Designing a nanobody against a Sphingomonas DUF736 family protein

A glutamate sits on a short loop between two strands of the target, in the middle of a run of four acidic residues. It marks one side of the site on this DUF736 family protein from Sphingomonas, and the binder is a 113-residue nanobody (VHH). Every structure and binding outcome here is a computational prediction, and none comes from an assay.

Target sequence: MTTIGTFTQTDEDEFVGELQCFTFHRENLRIVSATDRTSDKSPTHLMMYGDSEVAQGWLNHTQDDRPYIGFRIDDPGFVAPIYPGLYARGDGHSFDLNWTRPKKRRED

Starting nanobody: DVQLVESGGGLVQPGGSLRLSCAASESISGIRFLAWYRQGPGEQRELVAVINDLAGPHYADSVKGRFTISRDNAKNMVYLLMSNLRPEDTAVYYCNRRRNDPWGQGTQVTVSS

In silico complex, binder last:
Amino acid sequence: MTTIGTFTQTDEDEFVGELQCFTFHRENLRIVSATDRTSDKSPTHLMMYGDSEVAQGWLNHTQDDRPYIGFRIDDPGFVAPIYPGLYARGDGHSFDLNWTRPKKRRED
Amino acid sequence: DVQLVESGGGLVQPGGSLRLSCAASESISGIRFLAWYRQGPGEQRELVAVINDLAGPHYADSVKGRFTISRDNAKNMVYLLMSNLRPEDTAVYYCNRRRNDPWGQGTQVTVSS
């Protein structure tokens, strides 16, 4: 598990933060509540860079009933989309965006 | 739109206690972020305490250990229990869920001997 971003929740509908990993750093990101949902499968949250939507998020719960926001992030420079989760850090206002390399279907 | 109305302020001596109330016009059971803010004379509004379903409760360092935020979903109420009050806690106190929603009139807390 790798932390690839950090965010602070500023009100019910907004988080502000950044993505940062070894090969990539992007500041001034916002996560906002989606307002025009057409179904339960629509994203609950959007990640914005300026006016550009750069990721979609779905509010969900772990098996032990902890809330998180699962994101799908894709970019022309990525080999494939990534699916990090946004989790509370435990200080009441900070959140970590955590990513795990998918496990191979078979191991040698 | 949920309207939030603050009450329970007053004049209190240093070391005293007050419980502020925030009454909601609608059910708050689905609201995930409820916060108390305060604004002293000539100051910007600052976050004091928050109930955050995603992250648990949070308190400003200046009030940690003295203030407790709570909610009663059945009564559509949010509370701020303030203890061991100090003169620097003098402010108008507000509750809100979203920074861009209309703010209430607030409730004045004055801590003076």

Positions are counted sequentially along each chain, without an antibody numbering scheme. The glutamate is target E12, flanked by D11, D13 and E14. The site also includes Q9, T10, a nonpolar patch around F15, P67 and F95, and a loop carrying D91, G92 and H93.

In the starting model, the binder's CDR1 (R32, F33) and CDR3 (R97, R98, R99) meet the acidic stretch. In its CDR2, N52 hydrogen-bonds to target Q9, L54 lies on the nonpolar patch, and A55 and H58 touch the G92 loop. All substitutions are in the binder, and each trial is made on, and compared with, the best design so far.

Trial 1. Which direction does the predicted affinity move with D53N+L54M? Result: Upward. In CDR2, L54 rests on target F15, P67 and F95, and M54 keeps these while also reaching Y68 and I69. Position 53 only grazes target P67 either way, and binder N52 loses its hydrogen bond to target Q9. A longer, flexible side chain plausibly covers the patch better, although the two substitutions are not tested separately. Both carry forward in the new best design so far.

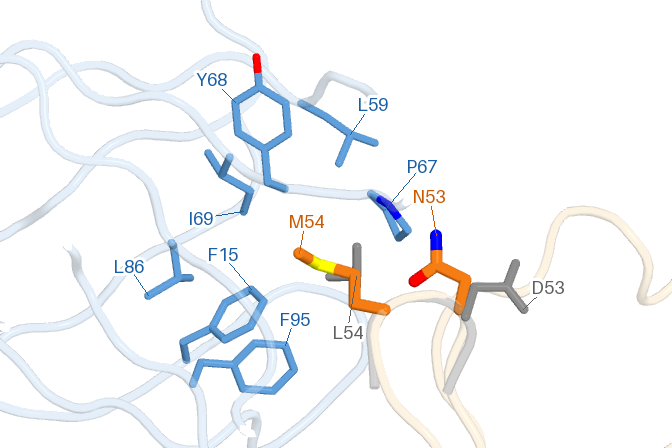
D53N+L54M near target F15, P67, Y68, I69 and F95, with old side chains gray, new ones orange and target residues blue. Dashes in these pictures mark polar contacts in a single prediction; some don't hold up in repeat predictions, and the text doesn't count them.

Trial 2. Does the R97M variant hold on to the target more tightly? Result: Seemingly not; its predicted grip stays similar. R97 in CDR3 makes a salt bridge and a backbone-to-backbone hydrogen bond with target E12, and methionine keeps only the latter. Nearby, binder I31 and F33 gain contacts with E12, while R32 loses its salt bridge to target D13. The charge at 97 thus appears dispensable when another long side chain takes its place. The design keeps R97.

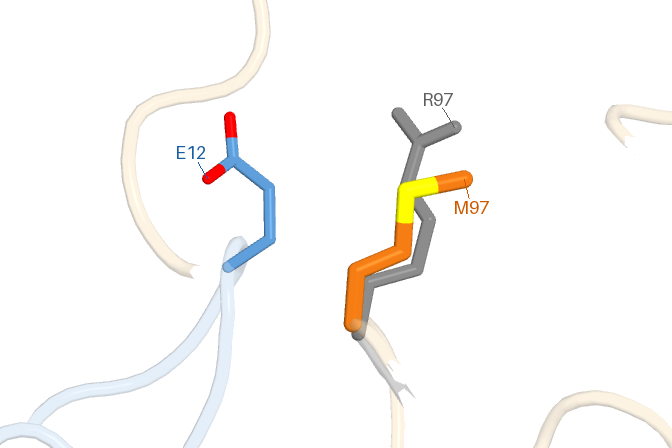
R97M beside target E12.

Trial 3. Would you expect R32K+R98L to help this binder engage the target? Result: No, it should hinder engagement severely. R32 in CDR1 forms a salt bridge to target D13, and R98 in CDR3 forms salt bridges to both E12 and D13. The variant cannot be placed reliably on the target, so its contacts are unknown. Lysine retains a positive charge and leucine does not, but this pair cannot show how the blame divides. Neither is kept.

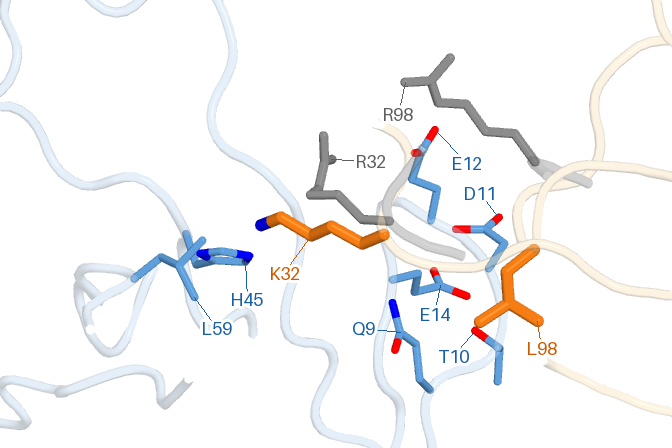
R32K+R98L laid onto the earlier design's pose, near target Q9, D11, E12 and E14.

Trial 4. How would you characterise the impact of H58T on the bound state? Result: The modelled bound state is destabilised. H58 in CDR2 lies against target G92 and H93 and hydrogen-bonds to H93. Threonine still touches both residues but makes no such bond. A small side chain may cover this loop less well than a ring does, and H58 stays.

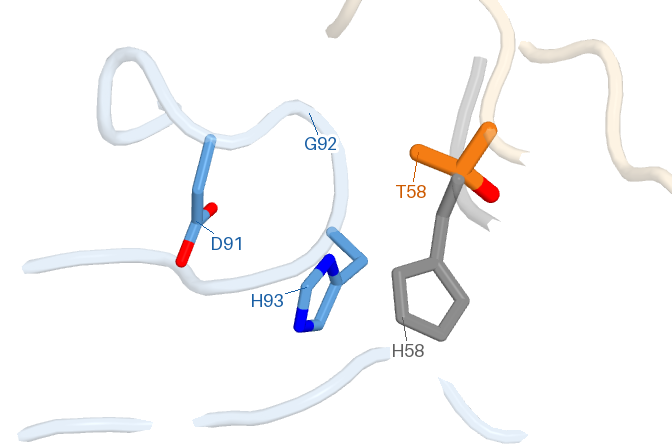
H58T beside target D91, G92 and H93.

Trial 5. Which way does the computed affinity go with R97L? Result: Steeply downward. Arginine's salt bridge and backbone bond to target E12 give way to a model with no dependable binding arrangement. Lost charge is an incomplete explanation, since methionine is also neutral and is tolerated. Leucine's shorter, branched shape may fit this position poorly, and it is dropped.

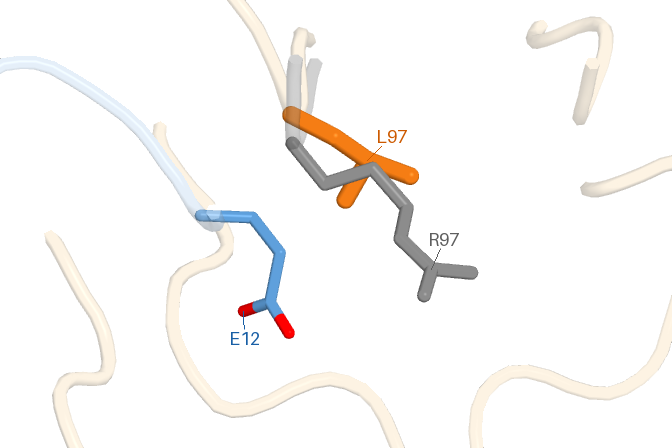
R97L next to target E12.

Trial 6. Does the R98A variant grip the target more tightly? Result: Seemingly not; its predicted grip loosens greatly. R98 both lies against target E12 and D13 and pairs with their charges. Alanine has neither the reach nor the charge for this, which probably explains why no convincing complex emerges. R98 stays, and its removal alone is enough to give a setback like that of trial 3.

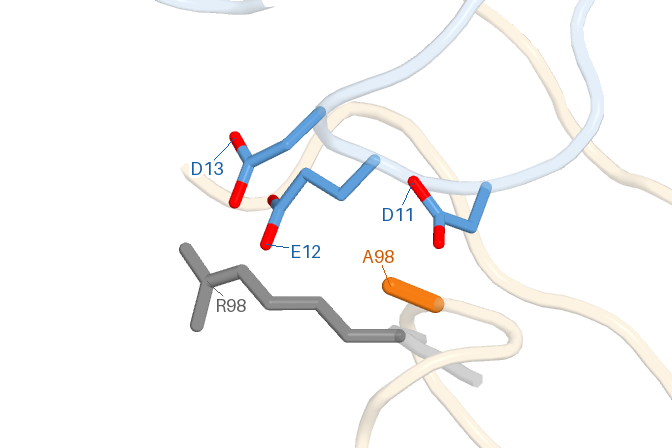
R98A laid onto the earlier design's pose, near target D11, E12 and D13.

Trial 7. Would you expect R98D to improve engagement? Result: No, it should be a major hindrance. The substitution puts a negative charge where arginine pairs with target E12 and D13, and the position of the binder becomes uncertain. Repulsion is a likely contributor, though alanine shows that simply losing the arginine is already very costly. Aspartate is set aside.

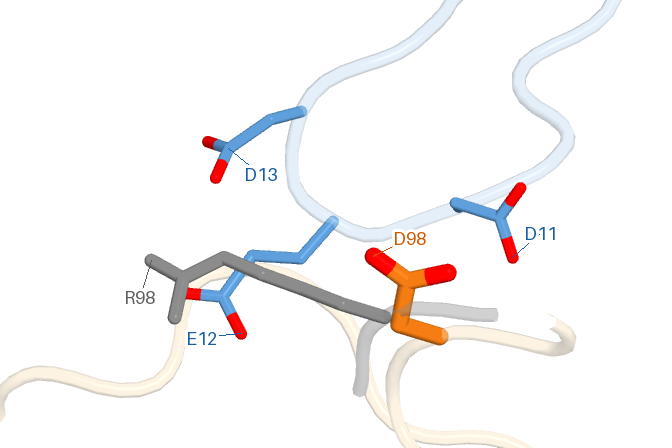
R98D near target D11, E12 and D13.

Trial 8. What does R32I do to the bound state? Result: The bound state is predicted to be destabilised. Isoleucine preserves the backbone hydrogen bond to target E12, but loses arginine's packing on E12 and its salt bridge to D13. New hydrogen bonds from binder N52 to target Q9 and binder A55 to target G92 do not make up the difference. A long, basic side chain seems better suited to this acidic loop, so R32 remains.

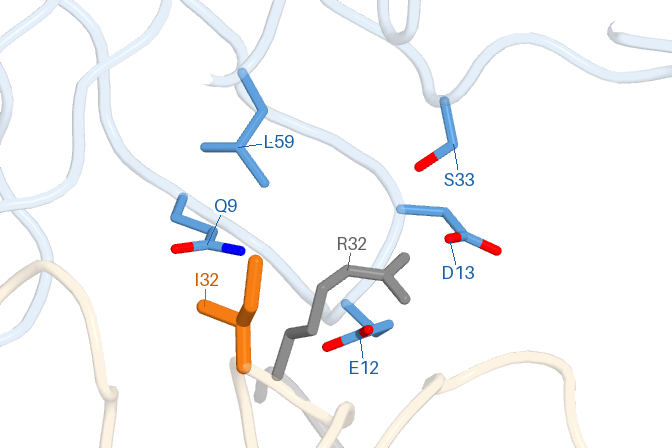
R32I among target Q9, E12, D13 and L59.

Trial 9. In which direction does R98Q move the predicted affinity? Result: Downward, though less steeply than with alanine or aspartate. Glutamine makes a hydrogen bond to target D13 in place of arginine's two salt bridges and its packing. A fairly long polar side chain apparently does part of the job, while the whole job seems to need arginine's charge and reach. R98 is retained.

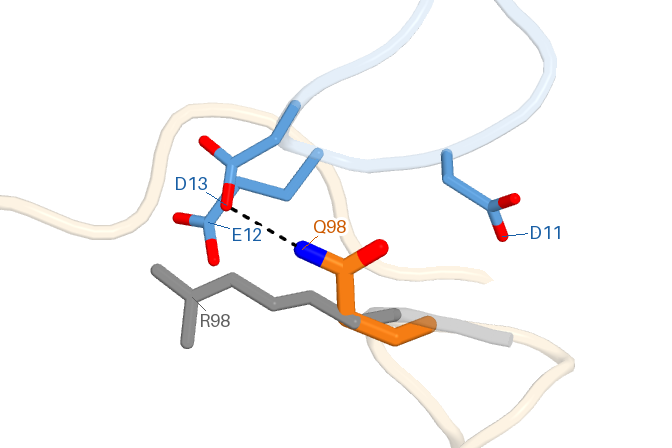
R98Q beside target D11, E12 and D13.

Trial 10. Does the A55L variant hold the target more firmly? Result: Seemingly not; its modelled grip is far looser. A55 in CDR2 sits directly against target G92, whereas the leucine variant finds no trustworthy placement. Glycine lets a partner approach the backbone closely, so there may be room here for little more than a methyl group. Alanine stays.

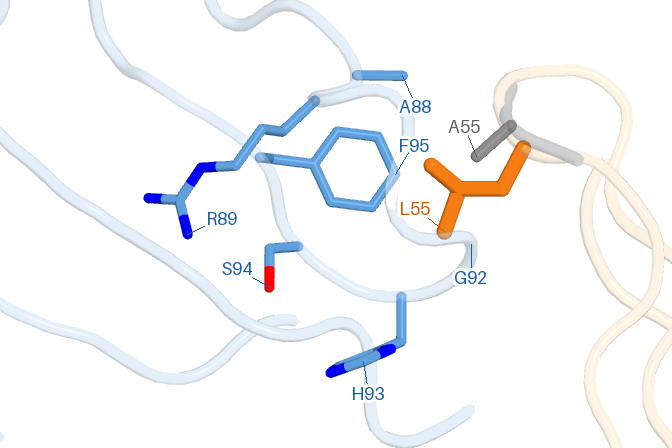
A55L near target A88, G92, H93 and F95.

Trial 11. Would you expect P57R to help the binder engage? Result: No, predicted engagement seems unaffected. Proline and arginine at this CDR2 position both only brush target D91 and G92, and no salt bridge forms with D91. Binder N52 and A55 gain hydrogen bonds and M54 leaves target F15, with no net benefit. An added charge seems to offer little unless it meets a partner. P57 is kept.

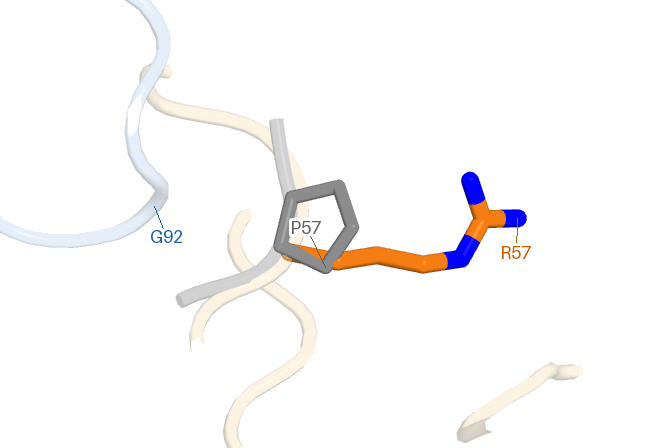
P57R near target G92.

Trial 12. How would you describe the effect of R97G on the bound state? Result: The computed bound state is strongly destabilised. Glycine could in principle keep the backbone bond to target E12, yet no credible complex is found. Removing the side chain may leave a gap or make CDR3 too flexible. Together with the methionine and leucine variants, this suggests a need for a long side chain without early branching. R97 remains.

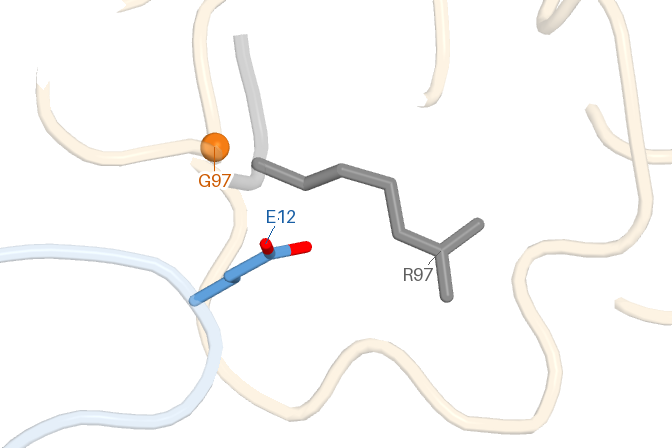
R97G beside target E12.

Trial 13. Where does the predicted affinity go with F33R+P57K? Result: Sharply downward. F33 in CDR1 lies along target Q9, T10, D11 and E12, while P57 is barely in contact, and the variant has no well-defined binding position. Since position 57 tolerates arginine, loss of the aromatic ring is the likelier cause, though F33R is not tested alone. Both are discarded.

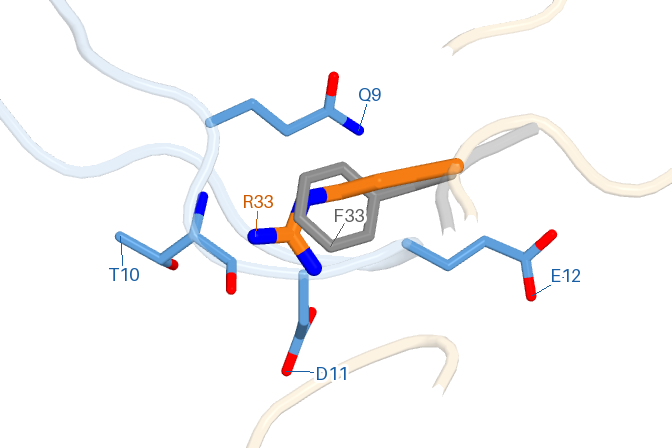
F33R laid onto the earlier design's pose, along target Q9, T10, D11 and E12.

Trial 14. Does the G56S+R99V variant cling to the target more tightly? Result: Seemingly not; its predicted grip loosens considerably. In CDR3, valine keeps the backbone bond of R99 to target D11 but loses the salt bridge to E14. In CDR2, serine hydrogen-bonds to target H93, where glycine only skims G92. The binder shifts, gaining some contacts elsewhere, but its R32 loses bonds to target E12 and D13. Either substitution could drive the shift, and neither is kept.

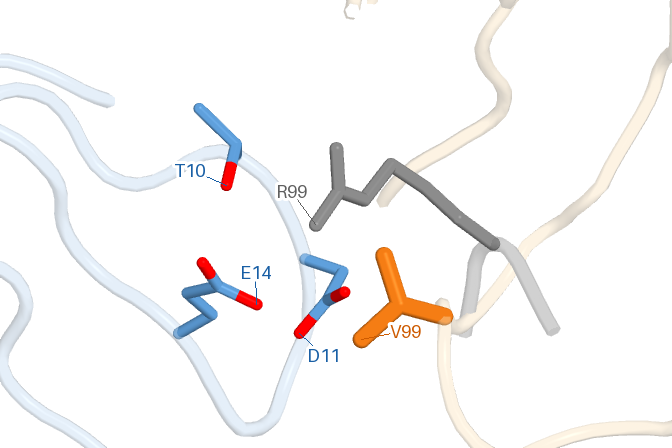
R99V near target T10, D11 and E14.

Trial 15. Would you expect N53D+H58Y to aid engagement? Result: No, modelled engagement is about the same. Position 53 still only grazes target P67, and binder N52 regains its bond to target Q9. Tyrosine lies on target G92 and H93 without histidine's hydrogen bond. Threonine also lacks that bond and fares worse, so a ring may matter more than the bond, although N53D could be compensating. N53 and H58 stay.

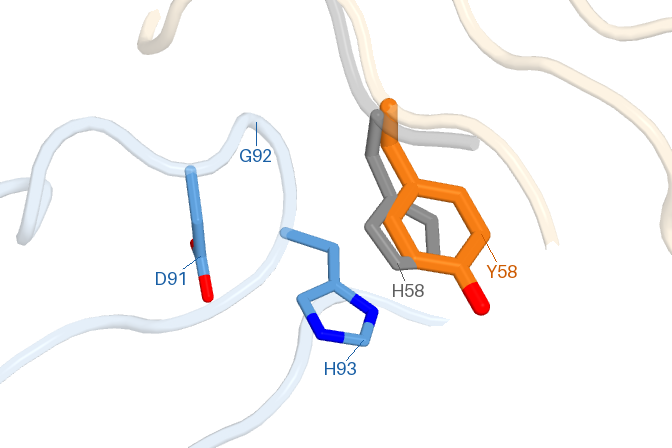
H58Y beside target D91, G92 and H93.

Trial 16. What is the impact of R97E+R99G on the bound state? Result: The predicted bound state is heavily destabilised. The pair removes the CDR3 salt bridges from these positions to target E12 and E14, and places an acid near E12. No reliable complex results. Repulsion and a looser backbone are both plausible causes that cannot be separated here, and both arginines remain.

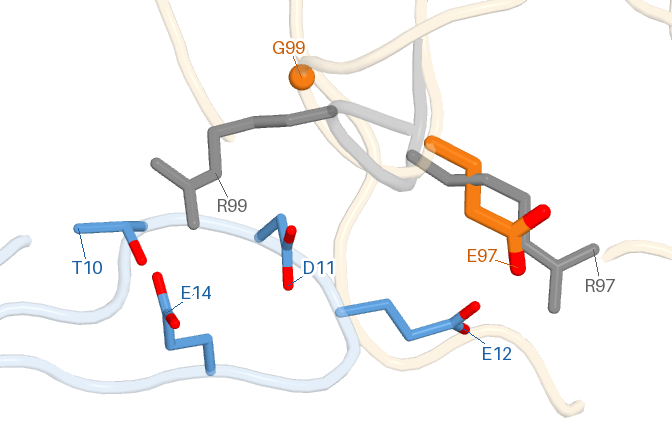
R97E+R99G laid onto the earlier design's pose, near target D11, E12 and E14.

Trial 17. Which direction does the computed affinity move with F33W? Result: Upward. Tryptophan lies on the same target residues as phenylalanine, Q9 through E12, and binder M54 loses contact with target F15. These contacts do not explain the gain, though the larger ring may cover the stretch more fully. W33 carries forward in the new best design so far.

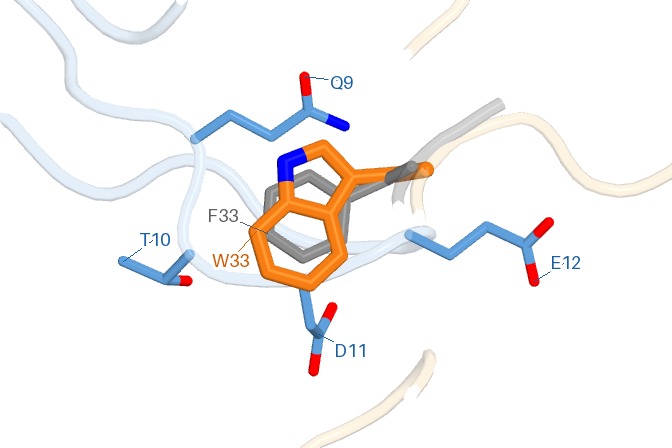
F33W along target Q9, T10, D11 and E12.

Trial 18. Does the N52Q variant hold on to the target more tightly? Result: Seemingly yes, in the prediction. N52 in CDR2 now only skims target Q9 and G92, whereas glutamine hydrogen-bonds to the backbone of G92. Its extra methylene probably supplies the necessary reach. The gain comes even though binder A55 leaves G92 and binder H58 loses a bond to the backbone of target D91. Q52 is kept.

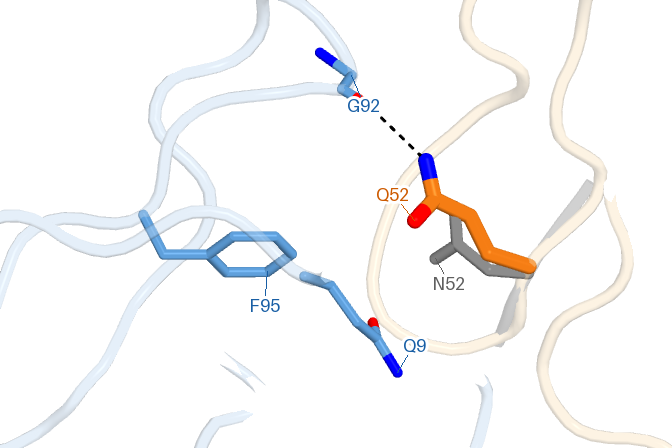
N52Q near target Q9, G92 and F95.

The best design overall carries F33W+N52Q+D53N+L54M. It is predicted to bind far better than the starting nanobody, and its interface is modelled with confidence.

Final nanobody: DVQLVESGGGLVQPGGSLRLSCAASESISGIRWLAWYRQGPGEQRELVAVIQNMAGPHYADSVKGRFTISRDNAKNMVYLLMSNLRPEDTAVYYCNRRRNDPWGQGTQVTVSS

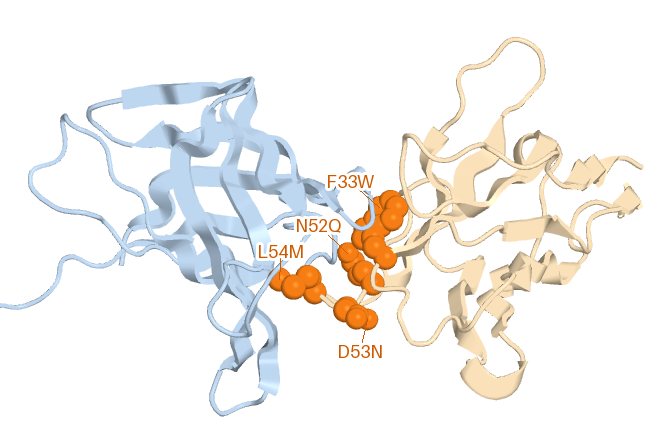
The whole final complex, with the target pale blue, the binder pale orange and side chains that differ from the start as orange spheres.

The predictions favor a binder that meets the target's acidic stretch with arginines. Binder R98 pairs with target E12 and D13, and every replacement tried fares worse. Binder R32 adds a salt bridge to D13, and R99 one to E14, though R99 is changed only alongside other positions. Position 97 appears to need length more than charge, accepting arginine or methionine. A large aromatic at 33, with tryptophan preferred, covers target Q9 through E12.

In CDR2, the predictions favor glutamine at 52 to reach the target's G92 backbone, a small residue at 55 and probably a ring at 58 against target G92 and H93. Methionine at 54, introduced together with N53, lies on target L59, P67, Y68, I69 and F95, and its contact with F15 appears dispensable. Positions 53 and 57 seem peripheral. The changes to avoid are acids facing target E12 and D13, short or early-branching side chains at binder 32, 97 and 98, bulk at 55 and, less certainly, loss of the aromatic ring at 33.